# Shaping a nanobody against an ArsR family regulator

Target, an ArsR family transcriptional regulator from the TACK group: MNSELRERVLRELSKDEVLHVREILNRLNVPISALRQVLNEMVEEGLLERFSHGGYTFYRITAEGRSHLAGGASQGASSEAPDDEPSS

Starting nanobody: QVQLVESGGGLVQPRGSLRLSCAASGFTVSLQLMSWYRQAPGKEREMVSTIYSRSGSTNYSDSVKGRFTISRDNAKNTVYLHMNSLKPEDTAVYYCNALSRKGDPWGQGTQVTVSS

Structure prediction before any mutation:
Amino acid sequence: MNSELRERVLRELSKDEVLHVREILNRLNVPISALRQVLNEMVEEGLLERFSHGGYTFYRITAEGRSHLAGGASQGASSEAPDDEPSS
Amino acid sequence: QVQLVESGGGLVQPRGSLRLSCAASGFTVSLQLMSWYRQAPGKEREMVSTIYSRSGSTNYSDSVKGRFTISRDNAKNTVYLHMNSLKPEDTAVYYCNALSRKGDPWGQGTQVTVSS
């Protein structure tokens, strides 16, 4: 579902690397429920990181996510960094 | 290493203007998401404005949209918040912040007080 939406997400996050979730909504102009589902899946697949900063939710593209746009040389496993960041 | 220094705060009359500055060292402001936050007494810190790294796109909270403008001067490695039409509700400590992979550098903040 939403393979076009996944590509659009990767493109926007390649432009700016980190976006607030509301900025992603603004740029893509799609229903929030569809975007949330796609973002959750992309985080689980390791294409994006999700994190909180100052009480707000942001997404960052990973090296693996960038590889999906560039035609895909993966540079080995990049398991989630254990660097714990508590929400504030 | 990484340091952010806010300045430009002060006491101002309602409908007045101020320009806040956030001078950065140890990193390049145009390569990072840069935000202004504020915290009024007894309230949670809230995001006021953001300038995105590569595109330079900007966002504003509804409470300041149309009155505040975020900008950056890459030659001076500095981010600004131009505040116009100030209201007593804008009274707060204002912080700039860079969102980076290794941490979240915060400055010490600058006090803005709008007299009622």
């Amino acid at each position: 579902m939403n393979s076009e939406l996944r590509e659009r997400v990767l493109r926007e996050l390649s432009k700016d690397e980190v976006l607030h979730v509301r900025e992603i909504l603004n740029r893509l102009n799609v229903p929030i429920s569809a975007l949330r589902q796609v973002l959750n899946e992309m985080v689980e697949e390791g294409l994006l990181e999700r994190f909180s900063h100052g009480g707000y939710t942001f997404y960052r593209i990973t090296a693996e996510g960038r590889s999906h746009l560039a035609g895909g040389a993966s540079q080995g496993a990049s398991s989630e960094a254990p660097d714990d960041e508590p929400s504030s | 290493q990484v340091q952010l220094v806010e300045s430009g705060g002060g006491l101002v009359q309602p409908r007045g203007s101020l320009r806040l500055s956030c001078a950065a060292s140890g990193f390049t402001v145009s390569l990072q998401l840069m935000s202004w936050y504020r915290q009024a007494p007894g309230k949670e810190r809230e995001m006021v404005s953001t300038i995105y790294s590569r595109s330079g796109s900007t966002n504003y909270s509804d409470s300041v949209k149309g009155r505040f403008t975020i900008s950056r001067d890459n030659a001076k490695n500095t981010v600004y918040l131009h505040m116009n039409s100030l209201k007593p509700e804008d009274t707060a400590v204002y912080y700039c912040n860079a969102l980076s992979r290794k941490g979240d550098p915060w400055g010490q903040g600058t006090q803005v007080t709008v007299s009622s």

The site spans a charged stretch of the target (K15, D16, E17), a helix bearing E23 and R27, and strands carrying V18, L19, H20, F51, H53, Y56, F58 and R60. The binder's CDR2 loop meets the charged stretch and helix, while its CDR3 and framework rest mainly on the strands.

Below, target residues are marked as such, and all others are the binder's, numbered sequentially along the chain. All structures and binding effects are computed rather than measured, and may be mistaken.

## CDR1 and the center of CDR2

How does Q32L/Y52I compare with the starting design? Q32 in CDR1 has no steady contact, while Y52 in CDR2 rests against target D16, L19 and E23.

Result: It probably underperforms. No reliable pose emerges, so contacts cannot explain the decline.

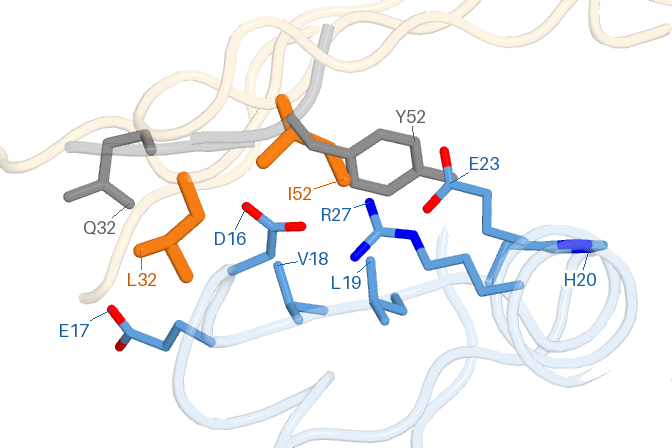
Q32L/Y52I near target D16, L19 and E23, with old side chains gray, new ones orange and target residues blue. These views use one predicted model apiece and draw its polar contacts as dashes; only those that persist from model to model count as bonds in the text.

Is binding lost with Q32Y/Y52I? This puts a ring at the unengaged position 32 and again removes the one lying on target L19.

Result: Yes, predicted binding declines, and the pose is uncertain. The shared Y52I is a suspect, since branched isoleucine may fit poorly where a flat ring sat.

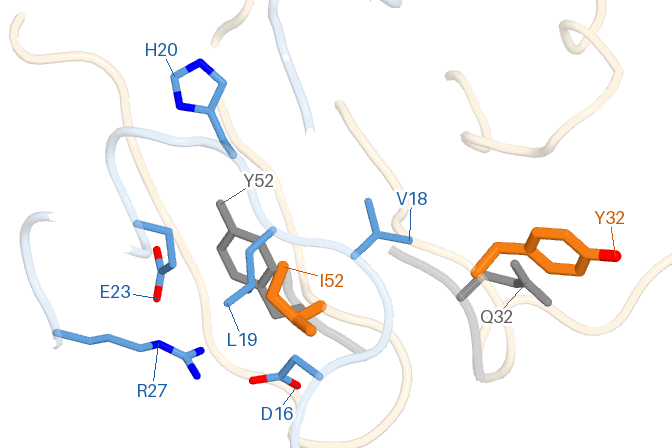
Q32Y/Y52I with target D16, L19, H20 and E23.

Should I expect Y52F to leave binding intact, or change it? It removes only the hydroxyl from the ring touching target D16, L19 and E23.

Result: Expect it to stay about the same. F52 contacts target L19, H20 and E23, suggesting that the ring matters more than the hydroxyl here. The starting design remains the running best.

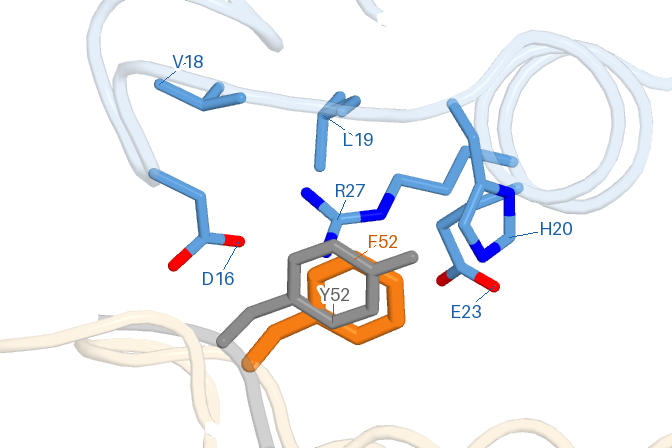
Y52F beside target L19, H20 and E23.

How does Q32W/S53F fare against the running best? Q32 has no regular partner, and S53 in CDR2 hydrogen-bonds to the backbone of target D16.

Result: It probably outperforms it by a wide margin, and both substitutions are carried forward. W32 hydrogen-bonds to target E17 and lies against target E17, V18 and R60, while F53 only grazes target D16. Tryptophan's broad ring and hydrogen-bond donor plausibly drive the gain, though neither substitution is tested alone.

Elsewhere, Y52 gains a hydrogen bond to the target H20 backbone, and S57 gains one to target R27. L33 and L99 leave target V18, and R54 loses its backbone bond to target D16.

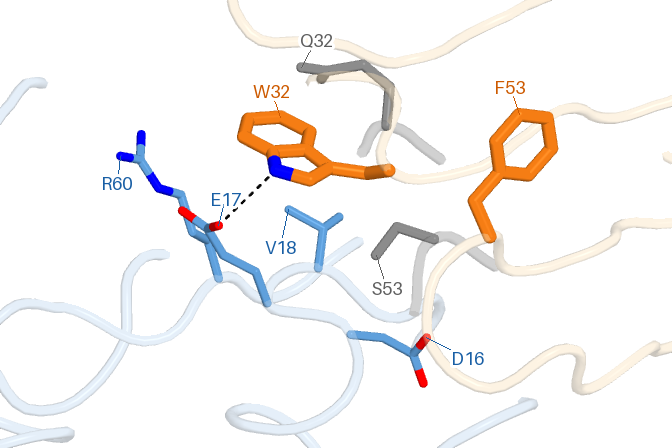
Q32W/S53F with target D16, E17, V18 and R60.

## CDR3 and its neighboring loops

Does Y52R/L99F cost binding? Y52 touches target D16, L19 and E23 and bonds to the target H20 backbone. L99 in CDR3 sits against target H53 and F58.

Result: Yes, predicted binding falls sharply, with no dependable pose. Arginine may replace the ring poorly despite the nearby acids, or F99 may crowd the strands.

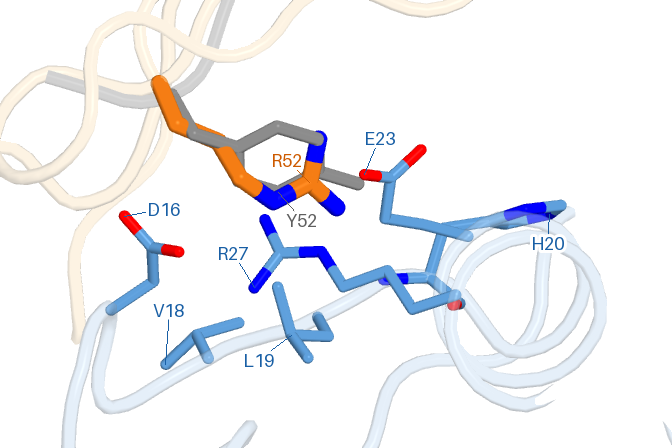
Y52R laid onto the earlier design's pose, near target D16, L19 and E23.

Would W32V/L99F preserve binding or change it? W32 spans target E17, V18 and R60, and L99 meets target H53 and F58.

Result: Change it for the worse, by prediction. V32 reaches only target V18. F99 touches target V18, F51 and H53, but neither it nor L33 retains target F58. Losing either the tryptophan's reach or that packing could be responsible.

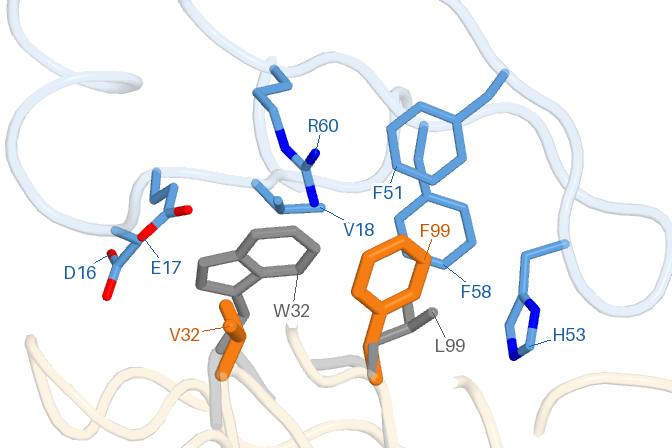
W32V/L99F with target E17, V18, F51, H53 and F58.

How does R54W/R101N compare with the running best? R54 in CDR2 leans on target K15. R101 in CDR3 forms a salt bridge with target E17, near the like-charged target R60.

Result: It probably does far worse, and cannot be placed reliably. Removing the salt bridge or adding a bulky ring beside charged residues might explain this.

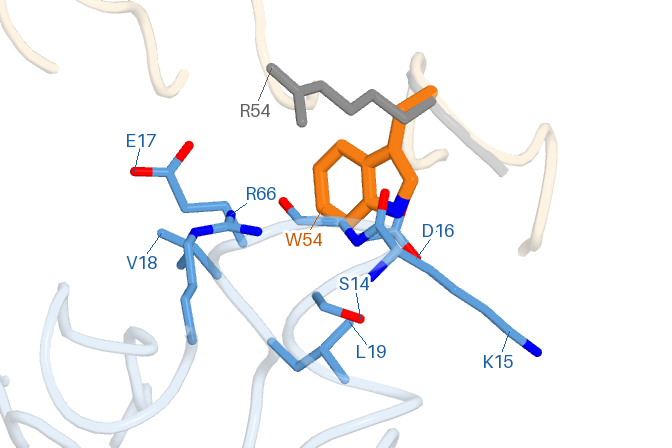
R54W laid onto the earlier design's pose, near target K15, D16 and E17.

## Around the target's acidic loop and helix

Is binding lost with S55T/S57T? In CDR2, S55 hydrogen-bonds to target D16 through both backbone and side chain, and S57 bonds to target R27.

Result: Yes, modelled binding declines. T55 keeps its bonds and adds packing against target D16, but T57 merely brushes target E23 and R27. The added methyl groups may disturb a close polar fit.

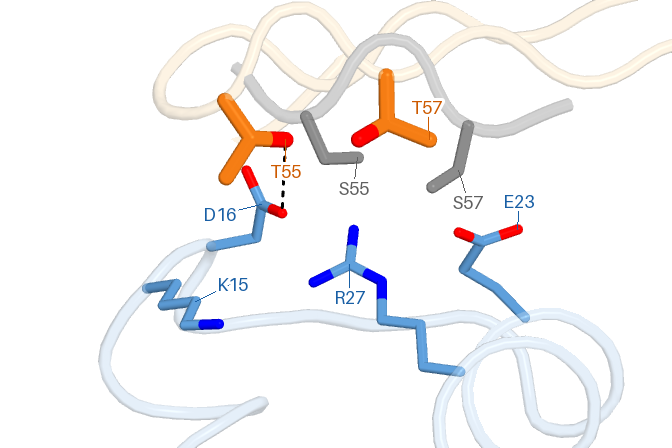
S55T/S57T with target D16, E23 and R27.

Should I expect F53L/S55H to alter binding? F53 only skims target D16, whereas S55 hydrogen-bonds to it.

Result: Expect a large change for the worse. No convincing pose is found, though histidine may be too large for serine's place.

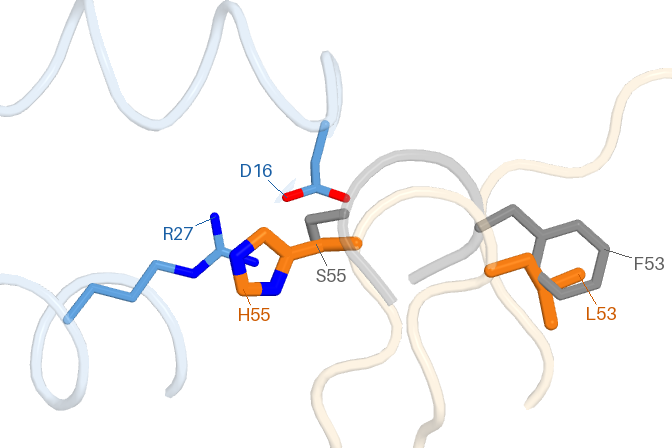
F53L/S55H near target D16 and R27.

How does N59I/L99V measure up? N59 in CDR2 hydrogen-bonds to target E23, and L99 contacts target H53 and F58.

Result: It probably falls far below the running best, and its placement is unresolved. Valine may be too short to reach the target's rings, or isoleucine too bulky and nonpolar beside the acid.

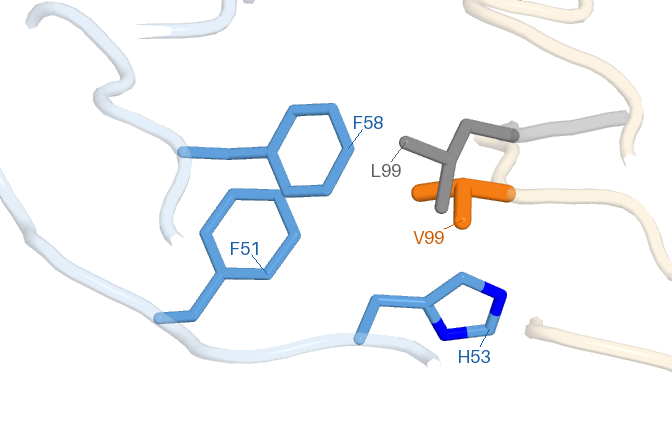
L99V with target F51, H53 and F58.

Does Y52H/S55T weaken binding? Y52 covers target D16, L19 and E23 and bonds to the target H20 backbone, while S55 holds target D16.

Result: Yes, computed binding drops steeply. H52 hydrogen-bonds to target E23 but loses target L19 and H20, and T55 loses its backbone bond to target D16. The W32 hydrogen bond and R101 salt bridge to target E17 also vanish. A smaller, more polar ring may unsettle the interface, although T55 could contribute.

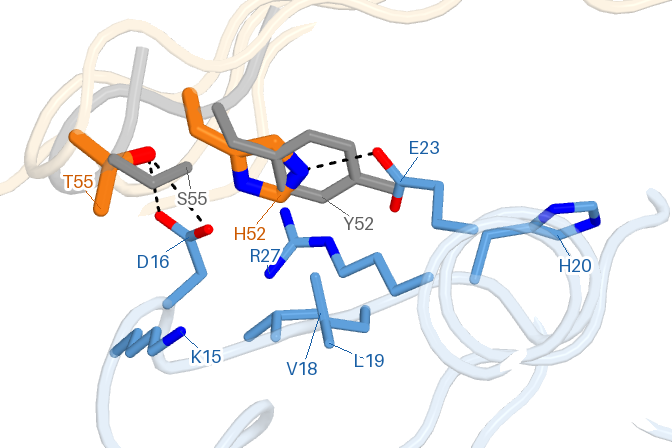
Y52H/S55T with target D16, L19, H20 and E23.

Will R54Q/D104S leave binding intact, or change it? R54 rests on target K15, and D104 in CDR3 on target H53.

Result: It is predicted to change for the better, and this mutant becomes the running best. Q54 contacts target D16 and hydrogen-bonds to the target E17 backbone, while S104 touches target H53 lightly. The new bond and the removal of a positive charge beside lysine may help, but the two substitutions are not separated.

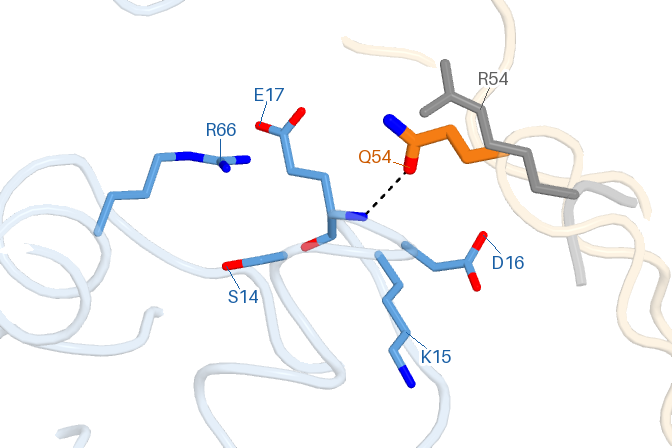
R54Q beside target K15, D16 and E17.

How does N59A compare with the running best? It removes the amide that hydrogen-bonds to target E23.

Result: It probably performs better, and is kept. A59 hardly reaches target E23, so new contacts do not explain the gain. Perhaps the old bond did not repay the cost of stripping water from its partners.

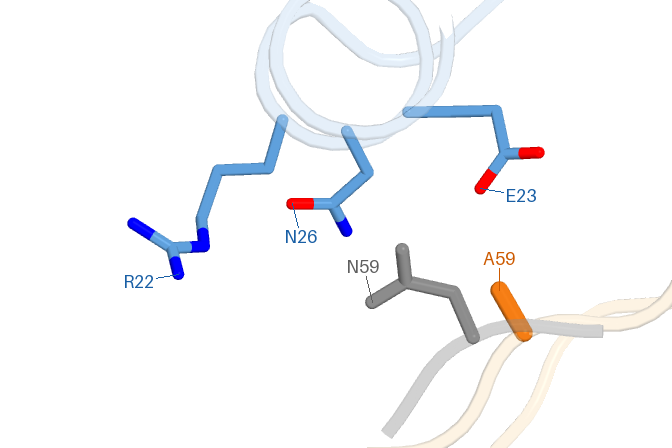
N59A near target R22, E23 and N26.

## CDR1 and the surrounding contacts

Is binding lost with W32Y/S104D? W32 bonds to target E17 and covers target V18 and R60. S104 lies against target H53 in the running best.

Result: Yes, predicted binding declines greatly. Y32 finds no steady contact, while D104 still meets target H53. The bonds from Y52 to target H20 and from S57 to target R27 disappear. Tyrosine seems unable to replace tryptophan, though the restored charge may also matter.

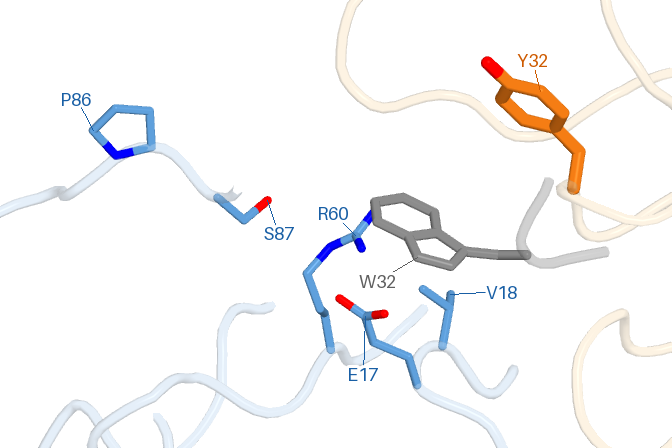
W32Y with target E17, V18 and R60.

Should I expect L31I to change binding? L31 in CDR1 makes no lasting contact with the target.

Result: Expect binding to remain essentially intact. I31 is equally unengaged, which likely explains the tie, and the running best is unchanged.

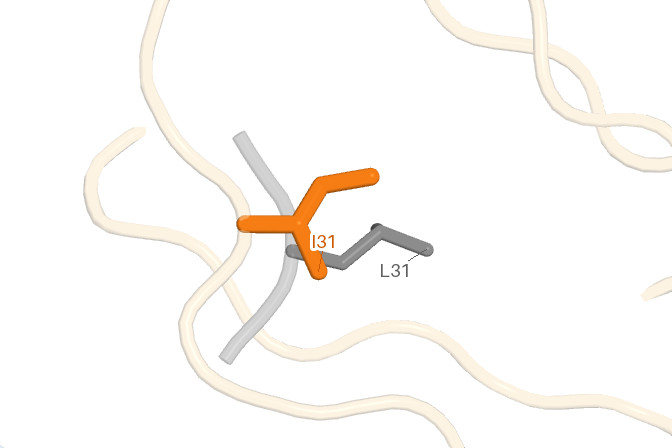
L31I, with no target residue close enough to draw.

How does Y52I/F53K fare against the running best? Y52 lies on target D16, L19 and E23 and bonds to the target H20 backbone, while F53 grazes target D16.

Result: It probably underperforms badly, with no trustworthy pose. This fits a preference for a large ring at 52, although the lysine's share is unknown.

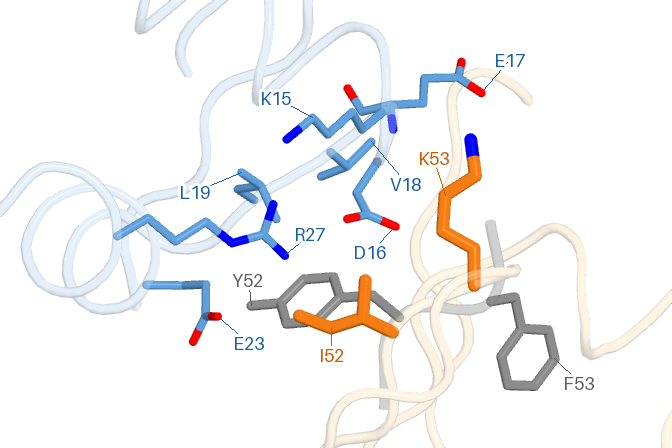
Y52I/F53K near target D16, L19 and E23.

## The whole interface

The best design carries Q32W/S53F/R54Q/N59A/D104S. It is predicted to bind far better than the start, with a confidently modelled interface.

Final sequence: QVQLVESGGGLVQPRGSLRLSCAASGFTVSLWLMSWYRQAPGKEREMVSTIYFQSGSTAYSDSVKGRFTISRDNAKNTVYLHMNSLKPEDTAVYYCNALSRKGSPWGQGTQVTVSS

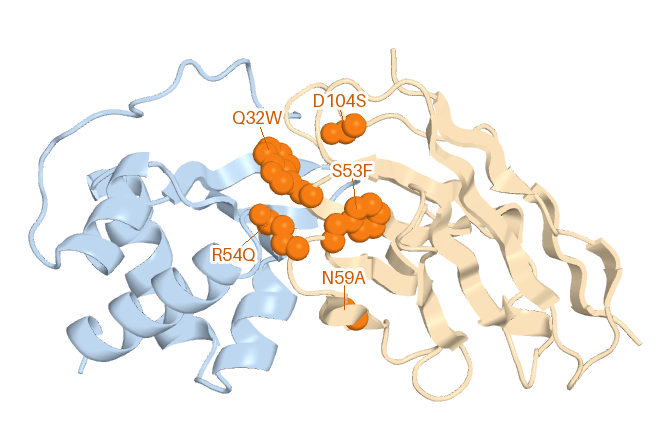
The final complex, with the target pale blue, the binder pale orange and side chains that differ from the start as orange spheres.

The predictions favor two aromatic anchors: tryptophan at 32 across target E17, V18 and R60, and tyrosine at 52 over target L19 and E23, where phenylalanine also serves in the starting design. Around them, they favor neutral glutamine at 54, small hydrogen-bonding serines at 55 and 57, and alanine at 59.

On the strands, the favored design keeps L99 against target F51, H53 and F58, with N97, S104 and W106 also meeting target H53. R101 pairs with target E17, and the untested framework residues Y37 and M47 hold target Y56.

The predictions argue against shrinking W32, putting isoleucine, arginine or histidine at 52, enlarging the serines at 55 and 57, resizing L99 or removing the charge at 101. Most of these lessons come from paired substitutions, so they are less certain for any one position.